Researcher: The site on this mosquito trans-prenyltransferase is a long, largely greasy stretch of helices with charged residues at one end. How does a minibinder cover that hydrocarbon while satisfying the polar groups around it?

The target sequence is: MSTLLSSVVIIAKPICTRLWLWSVLTDLVQGEFMQLGSKETENERFAHYFTKTYRKTASLIANSLKAVAVLSGADEQMVELSFQYGRNLGLAFQFVDDLLDFVSSSEAMGKPAAADLKLGLATAPVLFACEKFPELNPMILRRFREPGDVERAYELVHKSQGLGQTRFLARKHCIEALRLASQIAESPYQKGLIVVGDFVLNRMK

The starting binder is: DDKDEFLILIIQAMIKYFGEEIKDVEDYFDDDDDDDDELRKKFIRKIRYKQAFFVLVVIIFFNAFTPNKNN

A model of the two together, with the target as the first chain:
């Protein structure tokens, strides 16, 4: 009992020590300090953001499902499957969430468009768009604070492959989660895991 | 029984994680800035949506591994 509780707390606690927002702010401050080198290492900045932000999101759900499998007495193969299902589903969910910030907004619905940009956050669509439009890099570093930055970044993301690349990765990870779920013994709950993955795919429509 | 207690602990840890995430977002925004209010609400709504989804996934997953008294 206490060992299992400690395992859950240990898994959740490191994730909880850093909000995604605080992690992005920390990376931006470190990125500006490292700017002299980062002009040569734009791919490293993207990899750092991707690893840190998406890893924390996916790590939470992956380790939660791993804990369920361990506590259920599953063998090592099924424990790893459980972790990978959660990891892939978490990544897919986060990519979809980032995508929808750019494609589903309507002022008529009362929800602000490009909220991540307005908060000064660079998410996957923007980071992929940097490949075609390097002018996005200084906007990321200043957290889109200059007049017109949010509007220009929004435009450039739509003119790039950033949304398409984000959609592809979301679909890829979601399909992998579905493949993993199909290896769990059939039951109404196992079918529910397939329905959950399909739900994530359908959010992109 | 013991499995149900463990499920509750896992869900409580997730709820605590997302609750701290929401609190940090609330602390970041100035409550007196009306321009920030809609951004704050949207970001908190995104976190609550993610929390609800992941809690649901954990519950479904738990039952896929440990069905009790399945007919």
């Amino acid at each position: 009992m206490s060992t299992l509780l400690s395992s859950v707390v240990i898994i959740a606690k490191p994730i909880c020590t850093r909000l995604w927002l605080w992690s992005v702010l920390t990376d931006l401050v470190q990125g500006e300090f490292m700017q002299l080198g980062s002009k040569e290492t734009e791919n490293e900045r993207f990899a750092h953001y991707f690893t840190k932000t998406y890893r924390k999101t996916a790590s939470l759900i992956a380790n939660s499902l791993k804990a369920v499998a361990v506590l259920s007495g599953a063998d090592e193969q099924m424990v790893e499957l459980s972790f990978q299902y959660g990891r892939n589903l978490g990544l897919a969910f986060q990519f979809v969430d980032d995508l929808l910030d750019f494609v589903s907004s309507s002022e008529a619905m009362g929800k602000p468009a490009a909220a991540d940009l307005k908060l000064g956050l660079a998410t996957a669509p923007v980071l992929f768009a940097c490949e075609k439009f390097p002018e996005l890099n200084p906007m990321i570093l200043r957290r889109f604070r200059e007049p017109g930055d949010v509007e220009r970044a929004y435009e450039l993301v739509h003119k790039s492959q950033g949304l398409g690349q984000t959609r592809f990765l979301a679909r890829k990870h979601c399909i992998e989660a579905l493949r993993l779920a199909s290896q769990i013994a059939e039951s109404p709950y196992q079918k529910g895991l397939i329905v959950v993955g399909d739900f994530v795919l359908n959010r992109m429509k | 029984d013991d499995k149900d207690e463990f499920l509750i602990l896992i869900i409580q840890a997730m709820i605590k994680y997302f609750g701290e995430e929401i609190k940090d977002v609330e602390d970041y925004f100035d409550d007196d800035d009306d321009d920030d209010d809609e951004l704050r609400k949207k970001f908190i709504r995104k976190i609550r949506y993610k929390q609800a989804f992941f809690v649901l996934v954990v519950i479904i997953f738990f039952n896929a591994f440990t069905p009790n008294k399945n007919n």

Modeller: It lays two helices across the site. Every structure and effect on binding here comes from computation, with no experiment behind it. Each step alters the template, the best design so far. Replaced residues are the binder's, and the partners they touch are the target's.

Researcher: We begin with tyrosine 17 to valine, lysine 42 to isoleucine and phenylalanine 53 to leucine. Tyr17 touches Leu60, Lys42 forms a salt bridge with Asp101, and Phe53 lies among Leu89, Phe93, Val196, Phe199 and Val200.

Modeller: The set is predicted to be tolerated, and the template stays. Val17 still reaches Leu60, but Leu53 keeps only Phe93. The binder's Lys46 takes over the bridge to Asp101, perhaps compensating for the missing lysine.

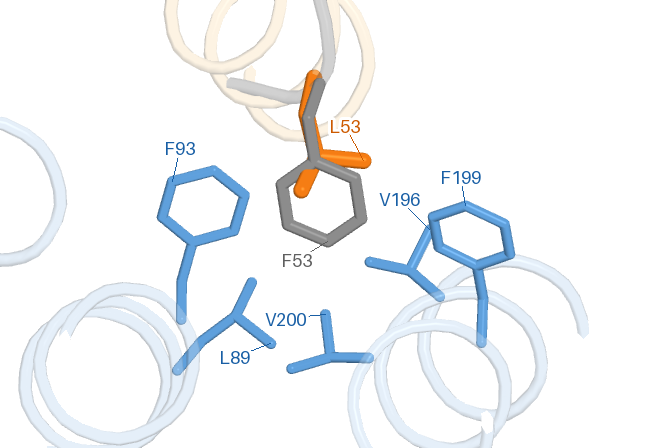
Phenylalanine 53 to leucine near target Leu89, Phe93 and Phe199, with the old side chain gray, the new one orange and target residues blue. Throughout, dashed lines are the polar contacts of just the one model drawn; the discussion ignores those that don't recur across predictions.

Researcher: What about phenylalanine 6 to tyrosine, tyrosine 17 to threonine and glutamate 38 to methionine? Phe6 rests on Leu71, Tyr17 on Leu60, and Glu38 has no regular partner.

Modeller: The predicted effect is neutral. Tyr6 and Thr17 keep those partners, and Met38 grazes Pro112. Touching Leu60 apparently needs no ring at position 17.

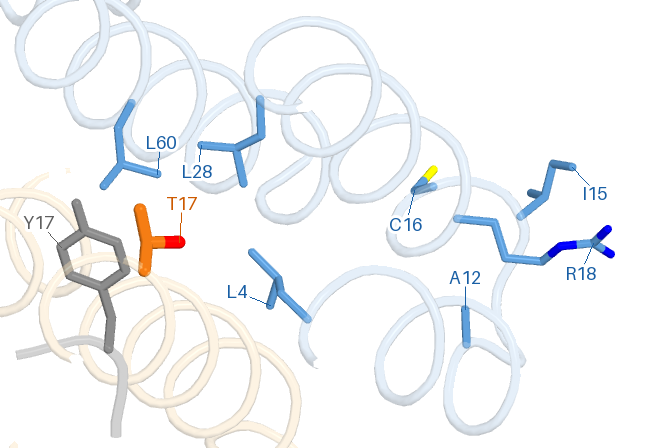
Tyrosine 17 to threonine, with target residues including Leu60.

Researcher: Next come glutamate 21 to aspartate and phenylalanine 43 to leucine. Glu21 is unengaged, while Phe43 sits against Leu119.

Modeller: This ranks about level, so the template is unchanged. Leu43 preserves the hydrophobic contact. Asp21 pairs with Lys56, but an exposed salt bridge may add little, since water already solvates both charges.

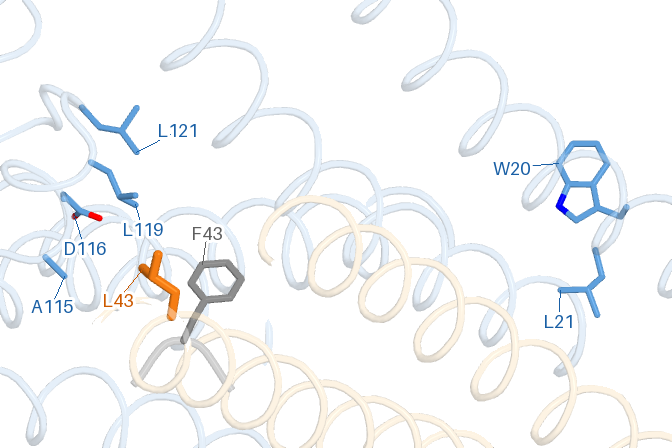
Phenylalanine 43 to leucine near target Ala115, Asp116 and Leu119.

Researcher: Consider glutamate 20 to isoleucine, phenylalanine 43 to tyrosine and phenylalanine 61 to tyrosine. Glu20 is free, Phe43 meets Leu119, and Phe61 nestles among Leu65, Val68, Ser82, Tyr85, Ile184 and Leu193.

Modeller: The predicted effect is strongly negative. The binder cannot be placed reliably, so there are no contacts to interpret. Burying new hydroxyls could be costly, but no single replacement can be blamed.

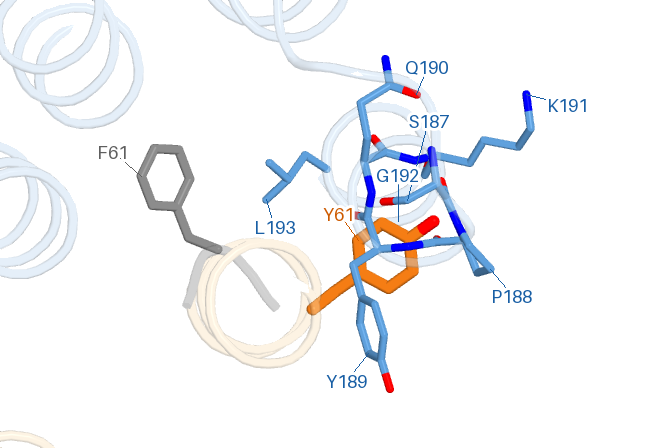
Phenylalanine 61 to tyrosine, overlaid on the template's pose, near target Tyr189, Gln190 and Leu193.

Researcher: And glutamate 21 to aspartate, valine 57 to serine and alanine 64 to leucine? Glu21 lacks a partner, Val57 contacts Leu65, Leu89 and Val196, and Ala64 touches Tyr189.

Modeller: That underperforms in silico. Leu64 adds Ile184 and Gln190, but Ser57 only brushes its greasy neighbours, Asp21 stays free, and the binder's Phe61 loses Tyr85 and Ile184. Serine may be too small and polar here, or leucine may displace the helix.

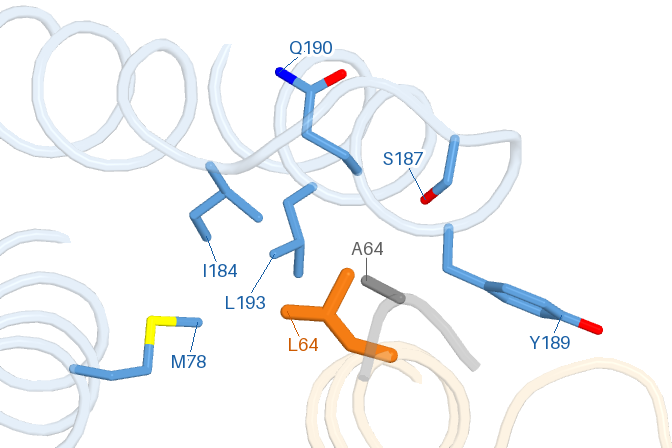
Alanine 64 to leucine near target Ile184, Tyr189 and Gln190.

Researcher: How do phenylalanine 6 to glutamine and phenylalanine 65 to methionine fare? Phe6 lies on Leu71, and Phe65 on Ala69, Ser72, Ala74, Met78 and Ile184.

Modeller: This is a better predicted binder and becomes the template. Gln6 retains Leu71, while Met65 settles for Met78 and Ile184. The contacts do not explain the gain, though flexible methionine might fit more easily than a rigid ring.

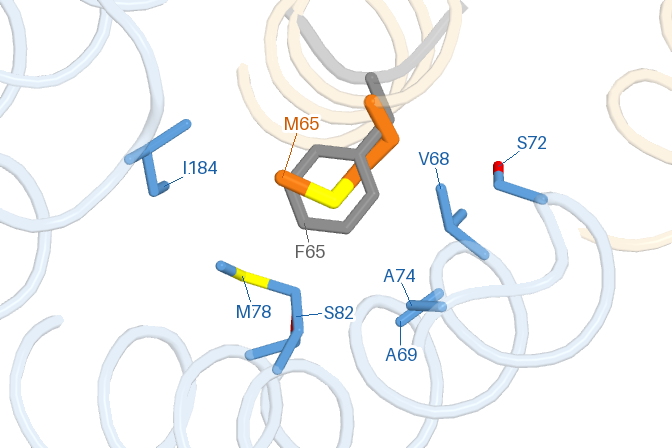
Phenylalanine 65 to methionine near target Ser72, Met78 and Ile184.

Researcher: Now take phenylalanine 18 to serine, glutamate 20 to lysine and phenylalanine 54 to leucine. Phe18 covers Leu60, Glu20 is unpaired, and Phe54 spans Thr57, Ile61 and Phe93.

Modeller: The variant ranks lower. Neither Ser18 nor Lys20 engages the target, Leu54 keeps just Ile61, and the binder's Lys50 loses its hydrogen bond to Gln94. Removing both rings probably leaves nonpolar surface uncovered.

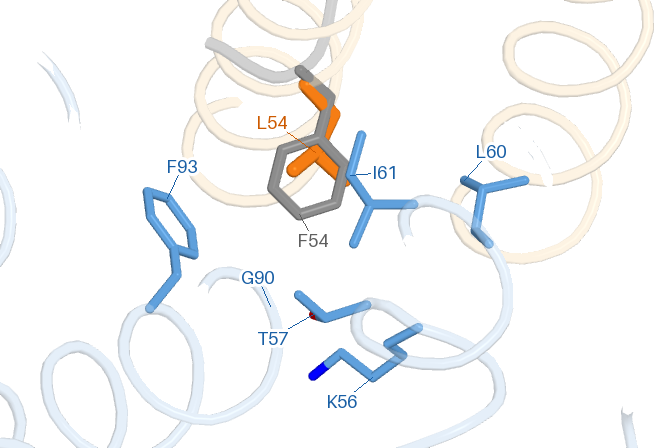
Phenylalanine 54 to leucine near target Thr57, Ile61 and Phe93.

Researcher: What of phenylalanine 54 to tyrosine, proline 67 to histidine and lysine 69 to glutamine? Phe54 meets Thr57, Ile61 and Phe93, while the others have no lasting contacts.

Modeller: The predicted effect is positive, and all three enter the template. Each hydrogen-bonds to the target's backbone: Tyr54 at Thr57, His67 at Glu186 and Gln69 at Gly73. Tyr54 also lies against Leu60 and Ile61. Satisfying backbone groups while still packing plausibly helps, though the credit cannot be divided.

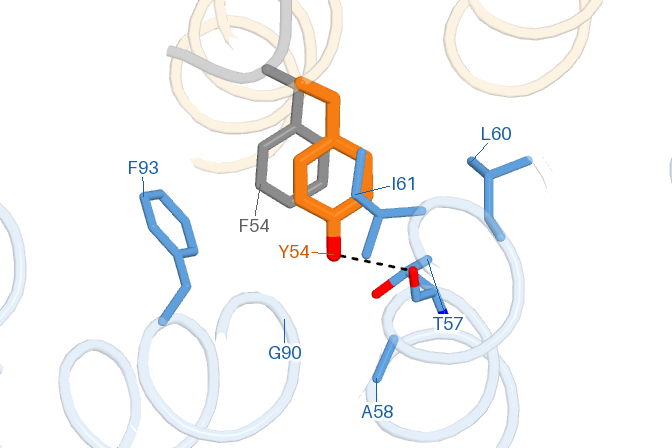
Phenylalanine 54 to tyrosine near target Thr57, Leu60 and Ile61.

Researcher: Suppose we make aspartate 32 to glutamate, valine 58 to aspartate and threonine 66 to methionine. Asp32 is a free loop residue, Val58 touches Leu65, and Thr66 skims Ser72.

Modeller: It is predicted to be severely damaging. Glu32 stays free and Met66 rests on Ser72. Asp58 trades Leu65 for a hydrogen bond to Ser64, and the binder shifts. That bond probably cannot repay stripping water from a carboxylate.

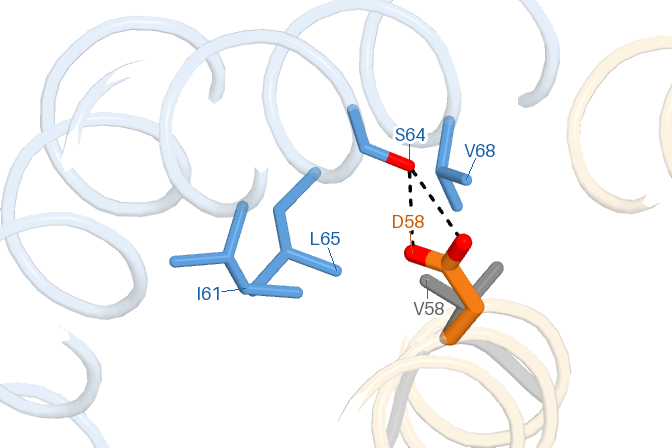
Valine 58 to aspartate near target Ile61, Ser64, Leu65 and Val68.

Researcher: Then glutamate 21 to proline, phenylalanine 43 to tryptophan and glutamine 69 to threonine? Here Glu21 touches Thr53, Phe43 meets Phe50, Ala115 and Leu119, and Gln69 bonds to Gly73.

Modeller: This ranks far lower. Pro21 loses its partner, Trp43 retains only Leu119, and Thr69 gives up the backbone bond. Proline may distort the first helix, tryptophan may be too bulky, and threonine seems too short; any could contribute.

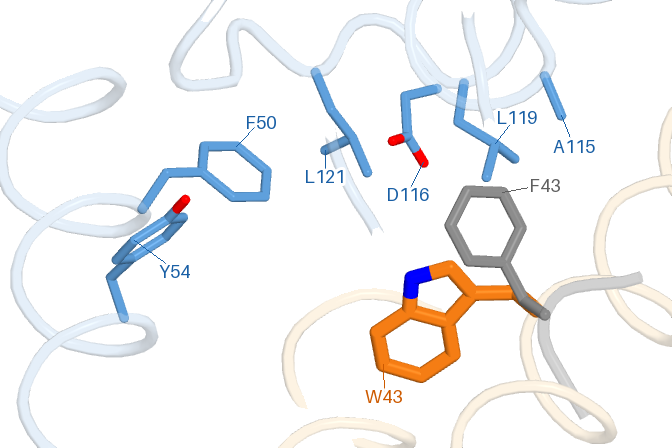
Phenylalanine 43 to tryptophan near target Phe50, Ala115 and Leu119.

Researcher: How about alanine 13 to valine and aspartate 24 to glutamate? Ala13 makes no stable contact, and Asp24 hydrogen-bonds to the target's Tyr49.

Modeller: The ranking hardly moves, and the template stands. Neither new side chain engages the target, so the bond to Tyr49 looks dispensable.

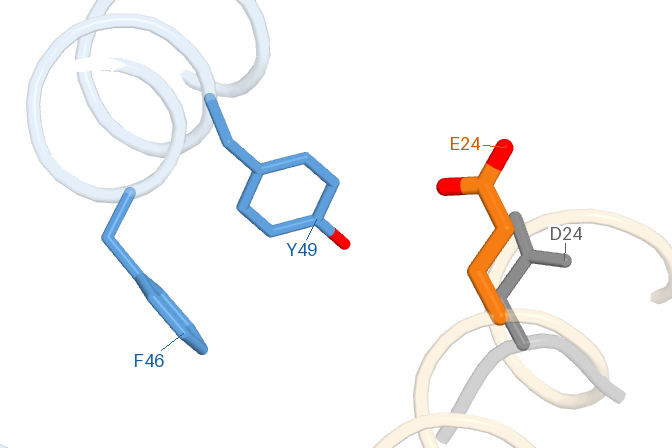
Aspartate 24 to glutamate near target Phe46 and Tyr49.

Researcher: Take leucine 7 to tryptophan, phenylalanine 43 to valine and phenylalanine 53 to leucine. Leu7 grazes Val68 and Leu71, Phe43 lies by Phe50, Ala115 and Leu119, and Phe53 occupies its pocket around Phe93.

Modeller: The result is a poorer predicted binder. Trp7 merely brushes Leu71, Val43 keeps only Leu119, and Leu53 only Phe93. Leucine 53 is tolerated in the first step, so the cost may come from its companions or from accumulated packing losses.

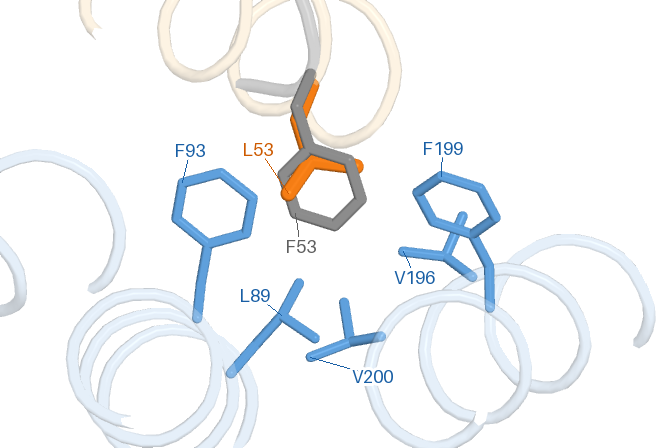
Phenylalanine 53 to leucine near target Leu89, Phe93, Val196, Phe199 and Val200.

Researcher: What happens with just aspartate 32 to glutamate and valine 58 to aspartate? Again Asp32 is free and Val58 contacts Leu65.

Modeller: It underperforms badly in silico. Asp58 again bonds to Ser64 and the binder moves, so the damage does not require methionine 66. With Glu32 conservative and out of contact, the charge at position 58 is the likely cause.

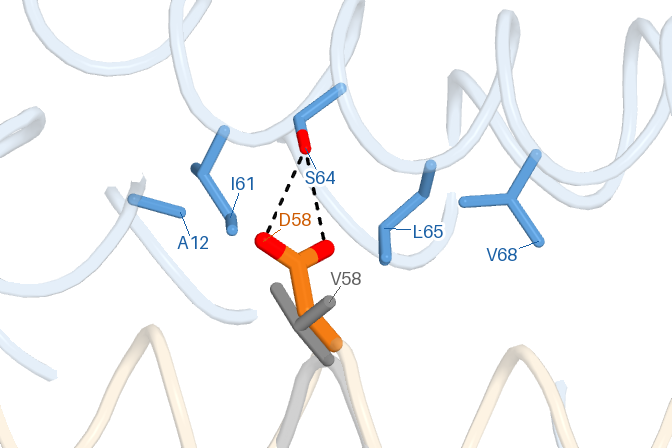
Valine 58 to aspartate, with target residues including Ser64 and Leu65.

Researcher: And tyrosine 17 to phenylalanine, lysine 50 to tyrosine and asparagine 63 to leucine? Tyr17 touches Thr57 and Leu60, Lys50 hydrogen-bonds to Thr57 and Gln94, and Asn63 rests on Tyr189.

Modeller: These are predicted to be tolerated, without displacing the template. Phe17 meets Lys56 and Leu60, Leu63 keeps Tyr189, and Tyr50 lies against Phe93 and Asp97. Its packing may offset the lost hydrogen bonds.

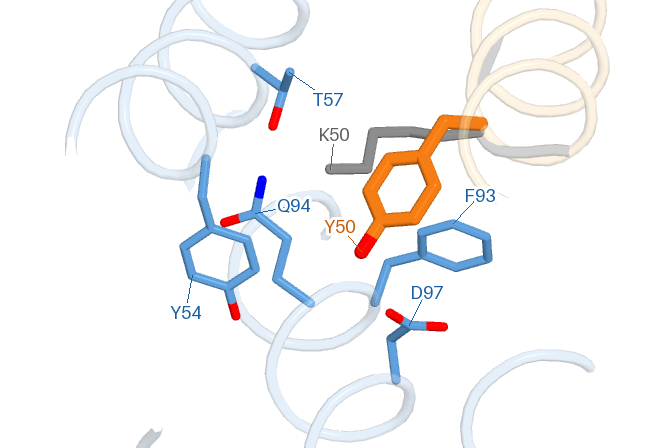
Lysine 50 to tyrosine near target Thr57, Phe93, Gln94 and Asp97.

Researcher: Consider tyrosine 28 to methionine, phenylalanine 53 to leucine and phenylalanine 61 to tyrosine. Tyr28 covers Phe46 and Leu119, while Phe53 and Phe61 fill their pockets around Phe93 and Leu65.

Modeller: The predicted effect is negative. Met28 only skims Leu119, and Leu53 again keeps Phe93 alone. Tyr61 bonds to Ser82 but loses Val68, so its hydroxyl can be accommodated. Thinner packing across these positions may explain the decline.

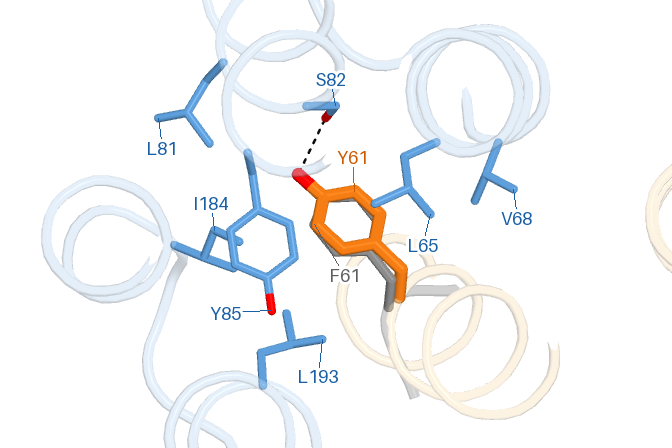
Phenylalanine 61 to tyrosine near target Leu65, Val68, Ser82 and Tyr85.

Researcher: What about isoleucine 10 to valine, leucine 39 to tyrosine and phenylalanine 62 to histidine? Ile10 touches Ala67, Leu39 meets Ala115 and Leu119, and Phe62 covers Val68.

Modeller: That ranks lower. Val10 moves to Ser64 and Val68, Tyr39 swaps its partners for Lys118, and His62 scarcely reaches Val68. The more polar side chains probably suit these hydrophobic patches less well.

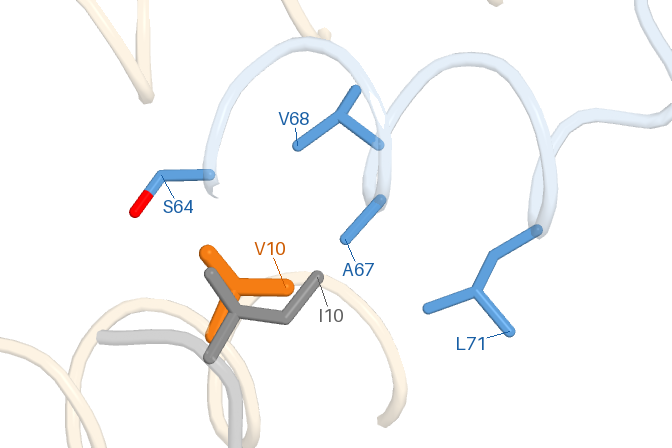
Isoleucine 10 to valine near target Ser64, Ala67 and Val68.

Researcher: Which design comes out best?

Modeller: The template from step eight, carrying Gln6, Tyr54, Met65, His67 and Gln69. It ranks above the start, and its interface is predicted with confidence.

Its sequence is: DDKDEQLILIIQAMIKYFGEEIKDVEDYFDDDDDDDDELRKKFIRKIRYKQAFYVLVVIIFFNAMTHNQNN

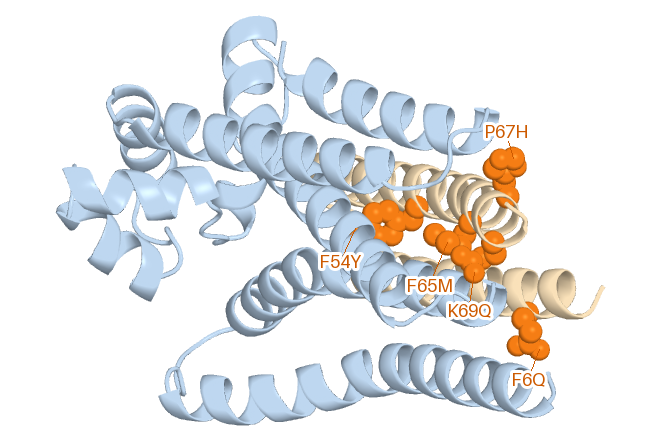
The whole final complex, with the target pale blue, the binder pale orange and side chains differing from the start as orange spheres.

Researcher: So what does this target want?

Modeller: The predictions favor a hydrophobic face on the binder's second helix, with Phe53 and Phe61 in the pockets and nonpolar Val57, Val58 and Phe62 alongside. They favor a ring at 54, with tyrosine able to reach the target's backbone, and phenylalanine or leucine at 43. Near the helix end they favor flexible Met65 and the backbone-bonding His67 and Gln69, while position 17 is permissive. Above all they disfavor a carboxylate at 58. Since replacements come in groups, the other cautions are softer: avoid shrinking several hydrophobic side chains together, a larger ring at 43, serine at 57 and proline within the first helix.